# Designing a minibinder against phage baseplate assembly protein V

The target is phage baseplate assembly protein V from the Terrabacteria group.

Target sequence: MRDAIRIGIVSSVDYTNGTVQVLFGDRDNSVSKDLYVLSFEYDMPSAGDYVLCAFLPHGGGEGFCLGKYFNNENKPIETGNIFRKDIMDEAYVKYEKSTKTLIISADNIRLDGNIDINGDLVVSGNINALGSVTASNIP

Starting binder: GDYRERIEELKREFLEEAKGEEDHQRILRKMAKFFGEIHKVFDEIDDPEELEALMPEVMKFPGEFPEEYREIAEEQLPNIFRRVLRRLRERQ

In silico complex, binder last:
Amino acid sequence: MRDAIRIGIVSSVDYTNGTVQVLFGDRDNSVSKDLYVLSFEYDMPSAGDYVLCAFLPHGGGEGFCLGKYFNNENKPIETGNIFRKDIMDEAYVKYEKSTKTLIISADNIRLDGNIDINGDLVVSGNINALGSVTASNIP
Amino acid sequence: GDYRERIEELKREFLEEAKGEEDHQRILRKMAKFFGEIHKVFDEIDDPEELEALMPEVMKFPGEFPEEYREIAEEQLPNIFRRVLRRLRERQ
């Protein structure tokens, strides 16, 4: 019986084509063909990541990398009653249910377009507006 | 920079870590990370002739690996090299 689902370790990444090669250590220490990563977003795994793979039934080694999964070598960065998406080591989006707070964290955040804020804005640093600033009460 | 020295250091670090490890899957993961680090060094090289000059030395590395992992290294190191070189030449 041919395994349709396998887990392995990413050994090389083709960032241009969106593929990875995966090491399987279960029997013969084999290396996969190029496997396309699922394209929900561009978020390639790294060398050394454990990944889940799915293979086509024809036995030619054709298949896809479904992505990383939690395990002893890849534990959640943060747990609890939260939603958290890590983008890169330093950037993430998180919702904490206990404080009902959405957090967007990165060194730089760029918003292109009109912004409508229905609430207060607190800025710990400077505001540099190239256009006009109008408010009913400016000190 | 001194890419040859960096690549040798990465090899020594992997072989030392593998020697102290008994778990097959942990060795494979360390080896995969080694391939990733080699890839990063190759990506820093802007001159295709400089990259090509490293290949003979890098291709000697599998001979120093434990027997059961040697074939993986013999396949993966040329694959990484070819991908980086192709991409670099397409920029030229």

All structures and outcomes here are computed predictions, and binding has not been measured.

## 1. Position 32

Binder A32, in helix 2, rests against target S11. What does A to M at position 32 do?

Result: The edit is predicted to be strongly deleterious and is dropped. The binder no longer docks convincingly, probably because methionine needs more room than the target's strand allows.

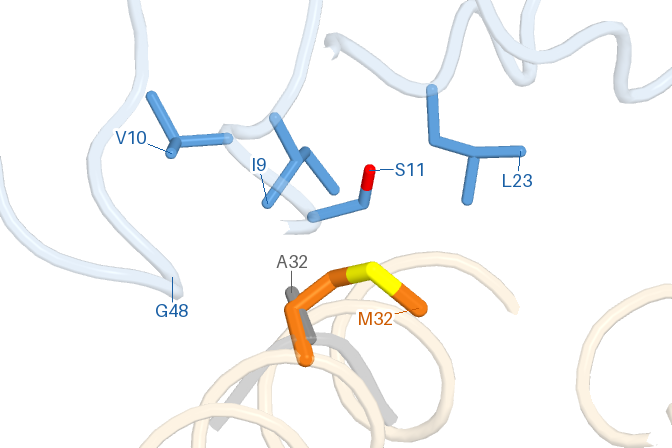
A32M near target I9, V10, S11, L23 and G48, with the old side chain gray, the new one orange and target residues blue. Dashes in these pictures mark polar contacts in a single prediction; the description keeps to bonds found in a majority of the models.

## 2. Positions 35 and 87

Binder F35 lies against target S11, while R87, in helix 4, grazes target T16. How do F to H at position 35 and R to N at position 87 fare?

Result: The pair is predicted to be deleterious and is discarded. H35 hydrogen-bonds to target S11, and N87 only brushes target D14 and T16. The polar bond may be a poor trade for phenylalanine's nonpolar packing, though neither edit is isolated.

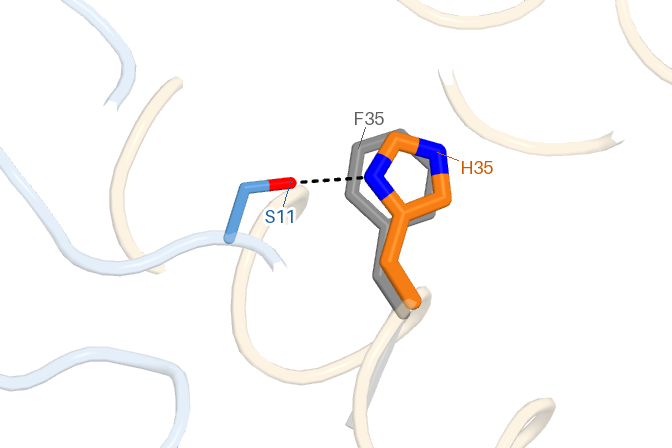
F35H beside target S11.

## 3. Position 79

Binder N79, in helix 4, hydrogen-bonds to target Q21. What follows from N to L at position 79?

Result: The prediction is beneficial, and this candidate becomes the working design. Leucine leans against target Q21, while binder L28 gains target I9 and L23, and A32 gains I9. Binder Q76 loses its bond to target S12. The benefit may reflect better seating of helix 2 more than leucine's own contact.

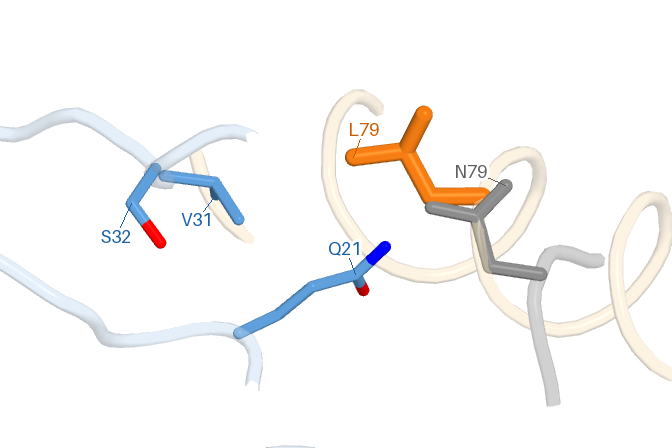
N79L with target Q21, V31 and S32.

## 4. Positions 29, 68 and 83

Binder R29 lies across target I9, G48 and Y50, hydrogen-bonds to the G48 backbone and forms a salt bridge with E73. The backbone of binder loop residue E68 bonds to target N29, and binder R83 pairs with target D14. What about R to Y at position 29, E to D at position 68 and R to E at position 83?

Result: Together they are predicted to be strongly deleterious, so the working design stands. Y29 keeps some packing but neither polar link, and D68 has no lasting contact. E83 bonds to the backbone of target Y15 and T16 but puts negative charge beside D14. Lost pairing and repulsion could both contribute.

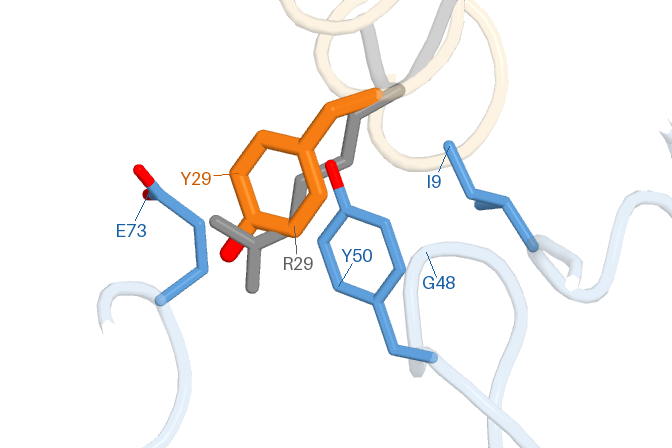
R29Y with target I9, G48, Y50 and E73.

## 5. Positions 29, 32 and 33

Along helix 2, R29 pairs with target E73, A32 meets target I9 and S11, and K33 touches target G48. What comes of R to H at position 29, A to H at position 32 and K to L at position 33?

Result: This candidate is set aside as strongly deleterious in prediction, with no reliable placement on the target. Crowding at position 32 and the loss of arginine's reach are plausible causes, but cannot be separated.

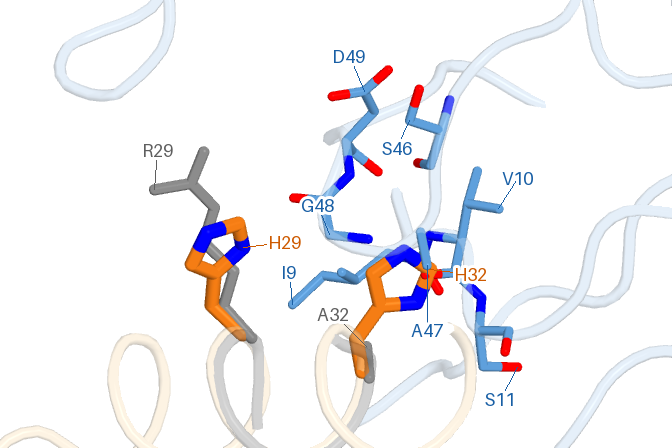
A32H and R29H laid onto the earlier design's pose, near target I9, V10, S11, S46, A47, G48 and D49.

## 6. Positions 26 and 83

Binder R26 skims target E73, and R83 forms a salt bridge with target D14. Do R to N at position 26 and R to Y at position 83 help?

Result: The predicted effect is deleterious, and neither is kept. N26 stays peripheral, and Y83 hydrogen-bonds to target D14. Binder I72 loses target S30 and V31, and L79 loses Q21, suggesting that the ring may displace helix 4.

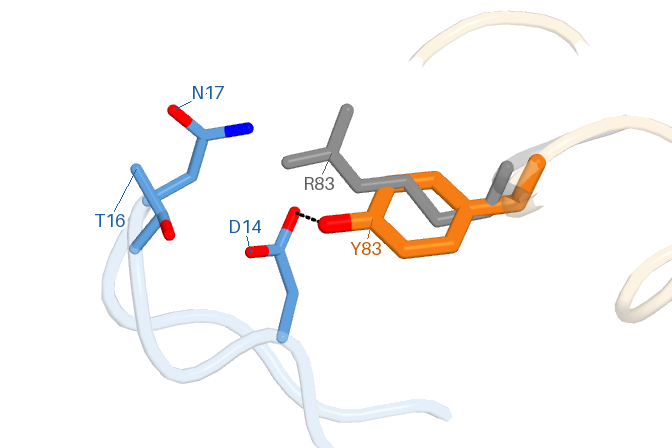
R83Y with target D14, T16 and N17.

## 7. Positions 24 and 39

In helix 2, H24 hydrogen-bonds to the backbone of target G25, and H39 to target S12. How does the binder respond to H to N at position 24 and H to Q at position 39?

Result: The pair is predicted to be beneficial and joins the working design. N24 keeps the G25 bond and adds one to target N29, while Q39 bonds to the backbone of target V13. The amides may fit these polar partners better than rings do, though their separate contributions are unknown.

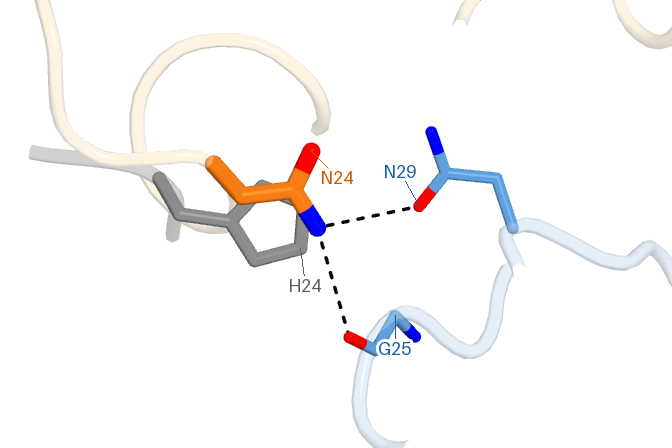
H24N with target G25 and N29.

## 8. Positions 10, 83 and 87

Binder L10, in helix 1, is off the interface, R83 forms salt bridges with target D14 and D34, and R87 grazes target T16. What happens with L to V at position 10, R to M at position 83 and R to N at position 87?

Result: The set is predicted to be beneficial and is carried forward. V10 stays clear of the target. M83 lies against target V13 and D14, while N87 hydrogen-bonds to D14 and touches T16. Packing and a short polar link may together replace the salt bridges. The same edit at position 87 appears in deleterious candidate 2, so it is no guarantee of improvement.

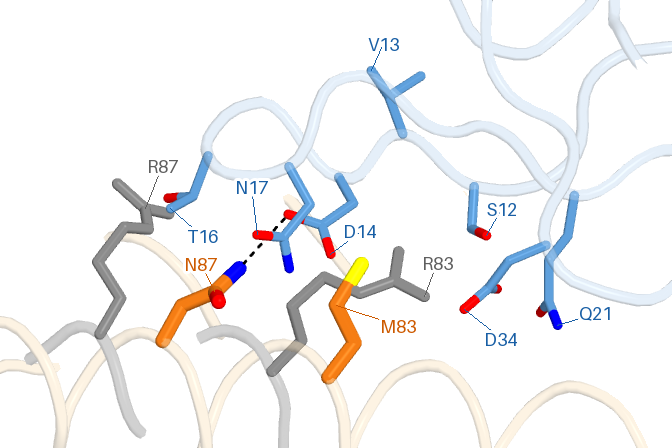
R83M and R87N with target S12, V13, D14, T16, N17, Q21 and D34.

## 9. Position 25

Binder Q25 makes only glancing contact with target I9, G25 and Y50. Does Q to M at position 25 matter?

Result: The edit is predicted to be neutral and is not adopted. Methionine settles against target I9 and G25, but binder N87 loses target T16, perhaps offsetting the gain.

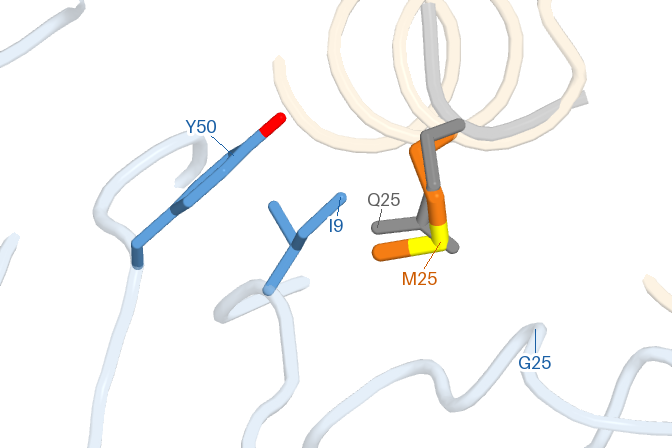
Q25M with target I9, G25 and Y50.

## 10. Position 86

Binder R86, in helix 4, forms a salt bridge with target D14. What is the effect of R to H at position 86?

Result: A neutral prediction leaves the working design unchanged. Histidine makes no stable contact, so the bridge seems dispensable, possibly because binder N87 also engages D14.

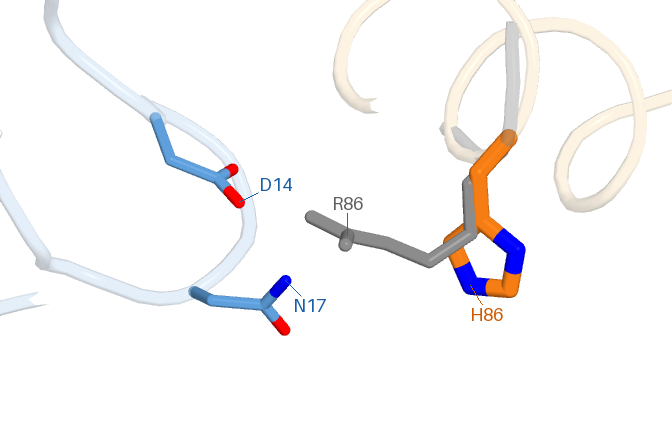
R86H with target D14 and N17.

## 11. Position 79

Binder L79 rests on target Q21. What does the reversal, L to N at position 79, do?

Result: It is predicted to be neutral, and leucine stays. Hydrogen bonds return from N79 to target Q21 and from binder Q76 to target S12, while binder I72 and Q76 lose target V31. Leucine's earlier advantage appears to depend on the surrounding design.

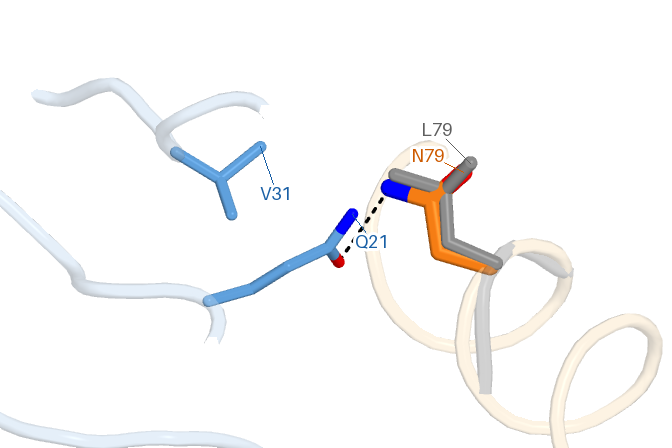
L79N with target Q21 and V31.

## 12. Positions 28, 35 and 80

Binder L28 touches target N29, F35 covers target S11 and L23, and I80 meets target S12. How do L to V at position 28, F to V at position 35 and I to Y at position 80 fare?

Result: The combination is predicted to be strongly deleterious and is dropped. V28 shifts to target L23, V35 keeps only S11, and Y80 stays on S12. Binder I72 and L79 also lose contacts. Shrinking side chains on one helix while enlarging one on the other may tilt the binder.

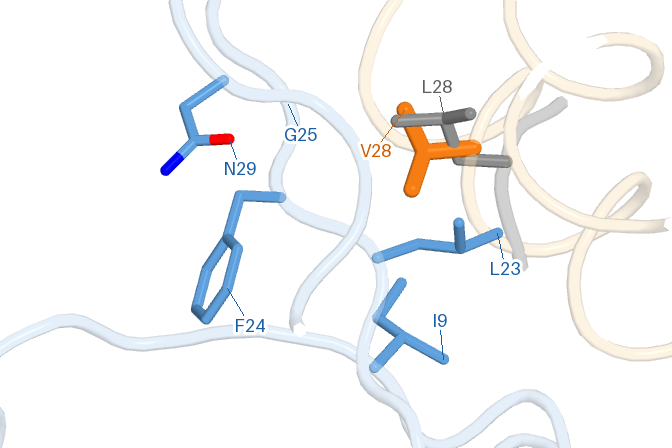
L28V with target I9, L23, F24, G25 and N29.

## 13. Positions 32 and 79

Binder A32 sits against target I9 and S11, and L79 against target Q21. What follows from A to W at position 32 and L to A at position 79?

Result: The predicted outcome is strongly deleterious, and the working design stands. No credible complex emerges. Tryptophan's bulk is the likelier cause, since methionine alone at position 32 also disrupts docking.

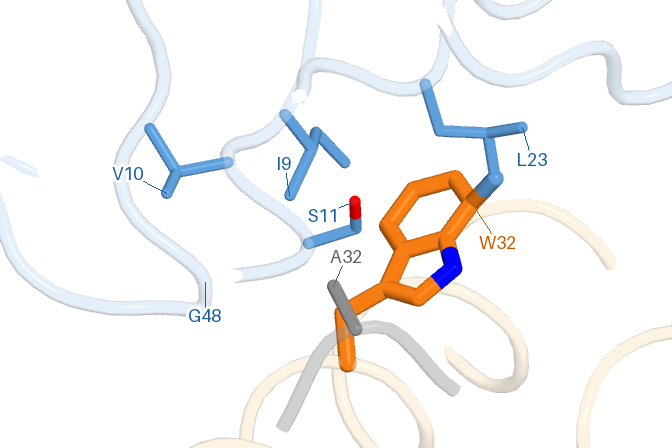
A32W with target I9, V10, S11, L23 and G48.

## 14. Positions 25, 32 and 87

Binder Q25 brushes target I9, G25 and Y50, A32 meets target I9 and S11, and N87 bonds to target D14. What about Q to T at position 25, A to T at position 32 and N to H at position 87?

Result: These edits are also discarded, with a strongly deleterious prediction. T25 touches target Y50, H87 keeps the D14 bond, and T32 extends to target V10 and L23. However, binder N24 loses its bond to target N29, and F35 loses L23. Even threonine may wedge the surfaces apart, though it is not tested alone.

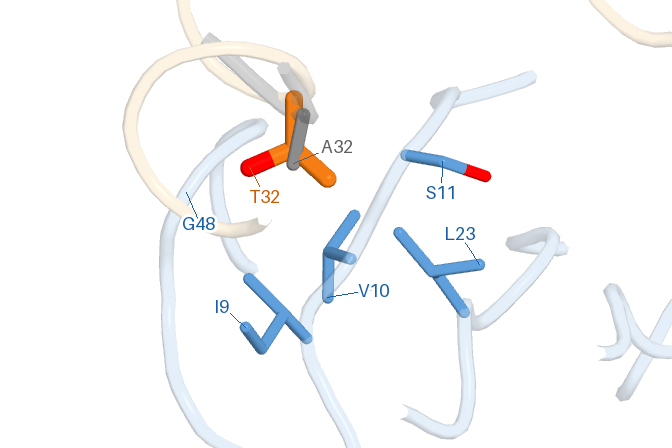
A32T with target I9, V10, S11, L23 and G48.

## 15. Positions 29, 31 and 79

Binder R29 spans target I9, G48, Y50 and E73, M31 grazes target L23, and L79 rests on target Q21. What comes of R to N at position 29, M to R at position 31 and L to M at position 79?

Result: The set is predicted to be deleterious and is not kept. The binder's new N29 retains only the bond to the target G48 backbone, and M79 scarcely reaches Q21. R31 bonds to target N29, while binder N24 loses its hydrogen bonds. The new link probably cannot repay these losses.

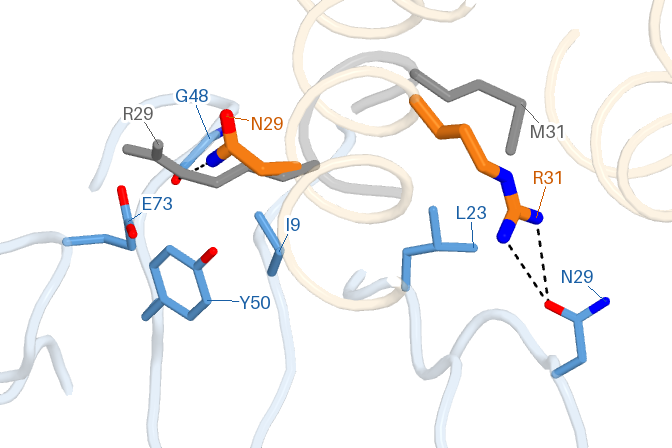
R29N and M31R with target I9, L23, N29, G48, Y50 and E73.

## 16. Positions 72 and 79

Binder I72, in helix 4, nestles among target L23, N29, S30 and V31, and L79 touches target Q21. Do I to V at position 72 and L to N at position 79 make a difference?

Result: The pair is predicted to be neutral, so the working design remains. V72 keeps only target N29 and S30. Hydrogen bonds from N79 to target Q21, Q76 to target S12 and the E68 backbone to target N29 may compensate.

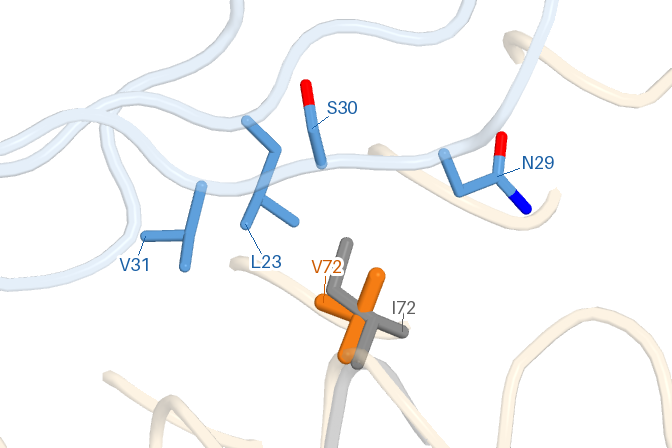
I72V with target L23, N29, S30 and V31.

## What does this target want from a binder?

The best design is candidate 8, which includes the edits of candidates 3 and 7. It is predicted to be far better than the start, with a confidently modelled interface.

Final binder: GDYRERIEEVKREFLEEAKGEEDNQRILRKMAKFFGEIQKVFDEIDDPEELEALMPEVMKFPGEFPEEYREIAEEQLPLIFRMVLRNLRERQ

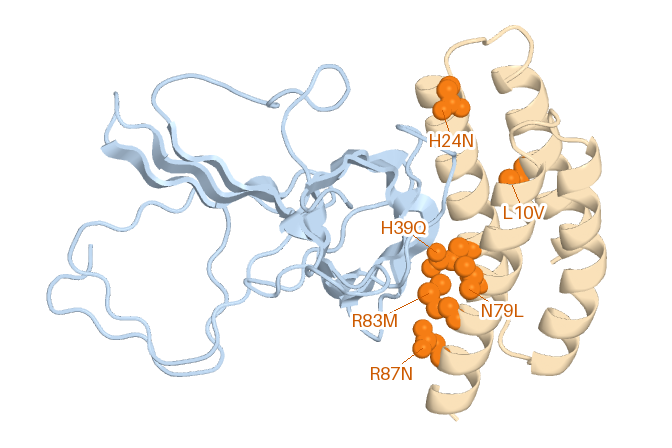
The final complex, with the target pale blue, the binder pale orange and side chains that differ from the start as orange spheres.

Binder helices 2 and 4 carry the interface. The predictions favor tiny alanine at position 32, against target I9 and S11, and arginine at 29, reaching the target's G48 backbone and E73. Nonpolar L28, F35, I72 and I80 supply packing, while Q76 bonds to target S11 and Q21.

Amides at binder positions 24 and 39 are favored as a pair, bonding to target G25, N29 and V13. Near target D14, the favored combination is methionine at 83 with asparagine at 87. Positions 25, 72, 79 and 86 tolerate some substitutions.

The predictions argue most clearly against enlarging position 32. Replacing R29 or F35, or putting an acid or aromatic ring at 83, also looks unfavorable, although those edits are seen only in combinations.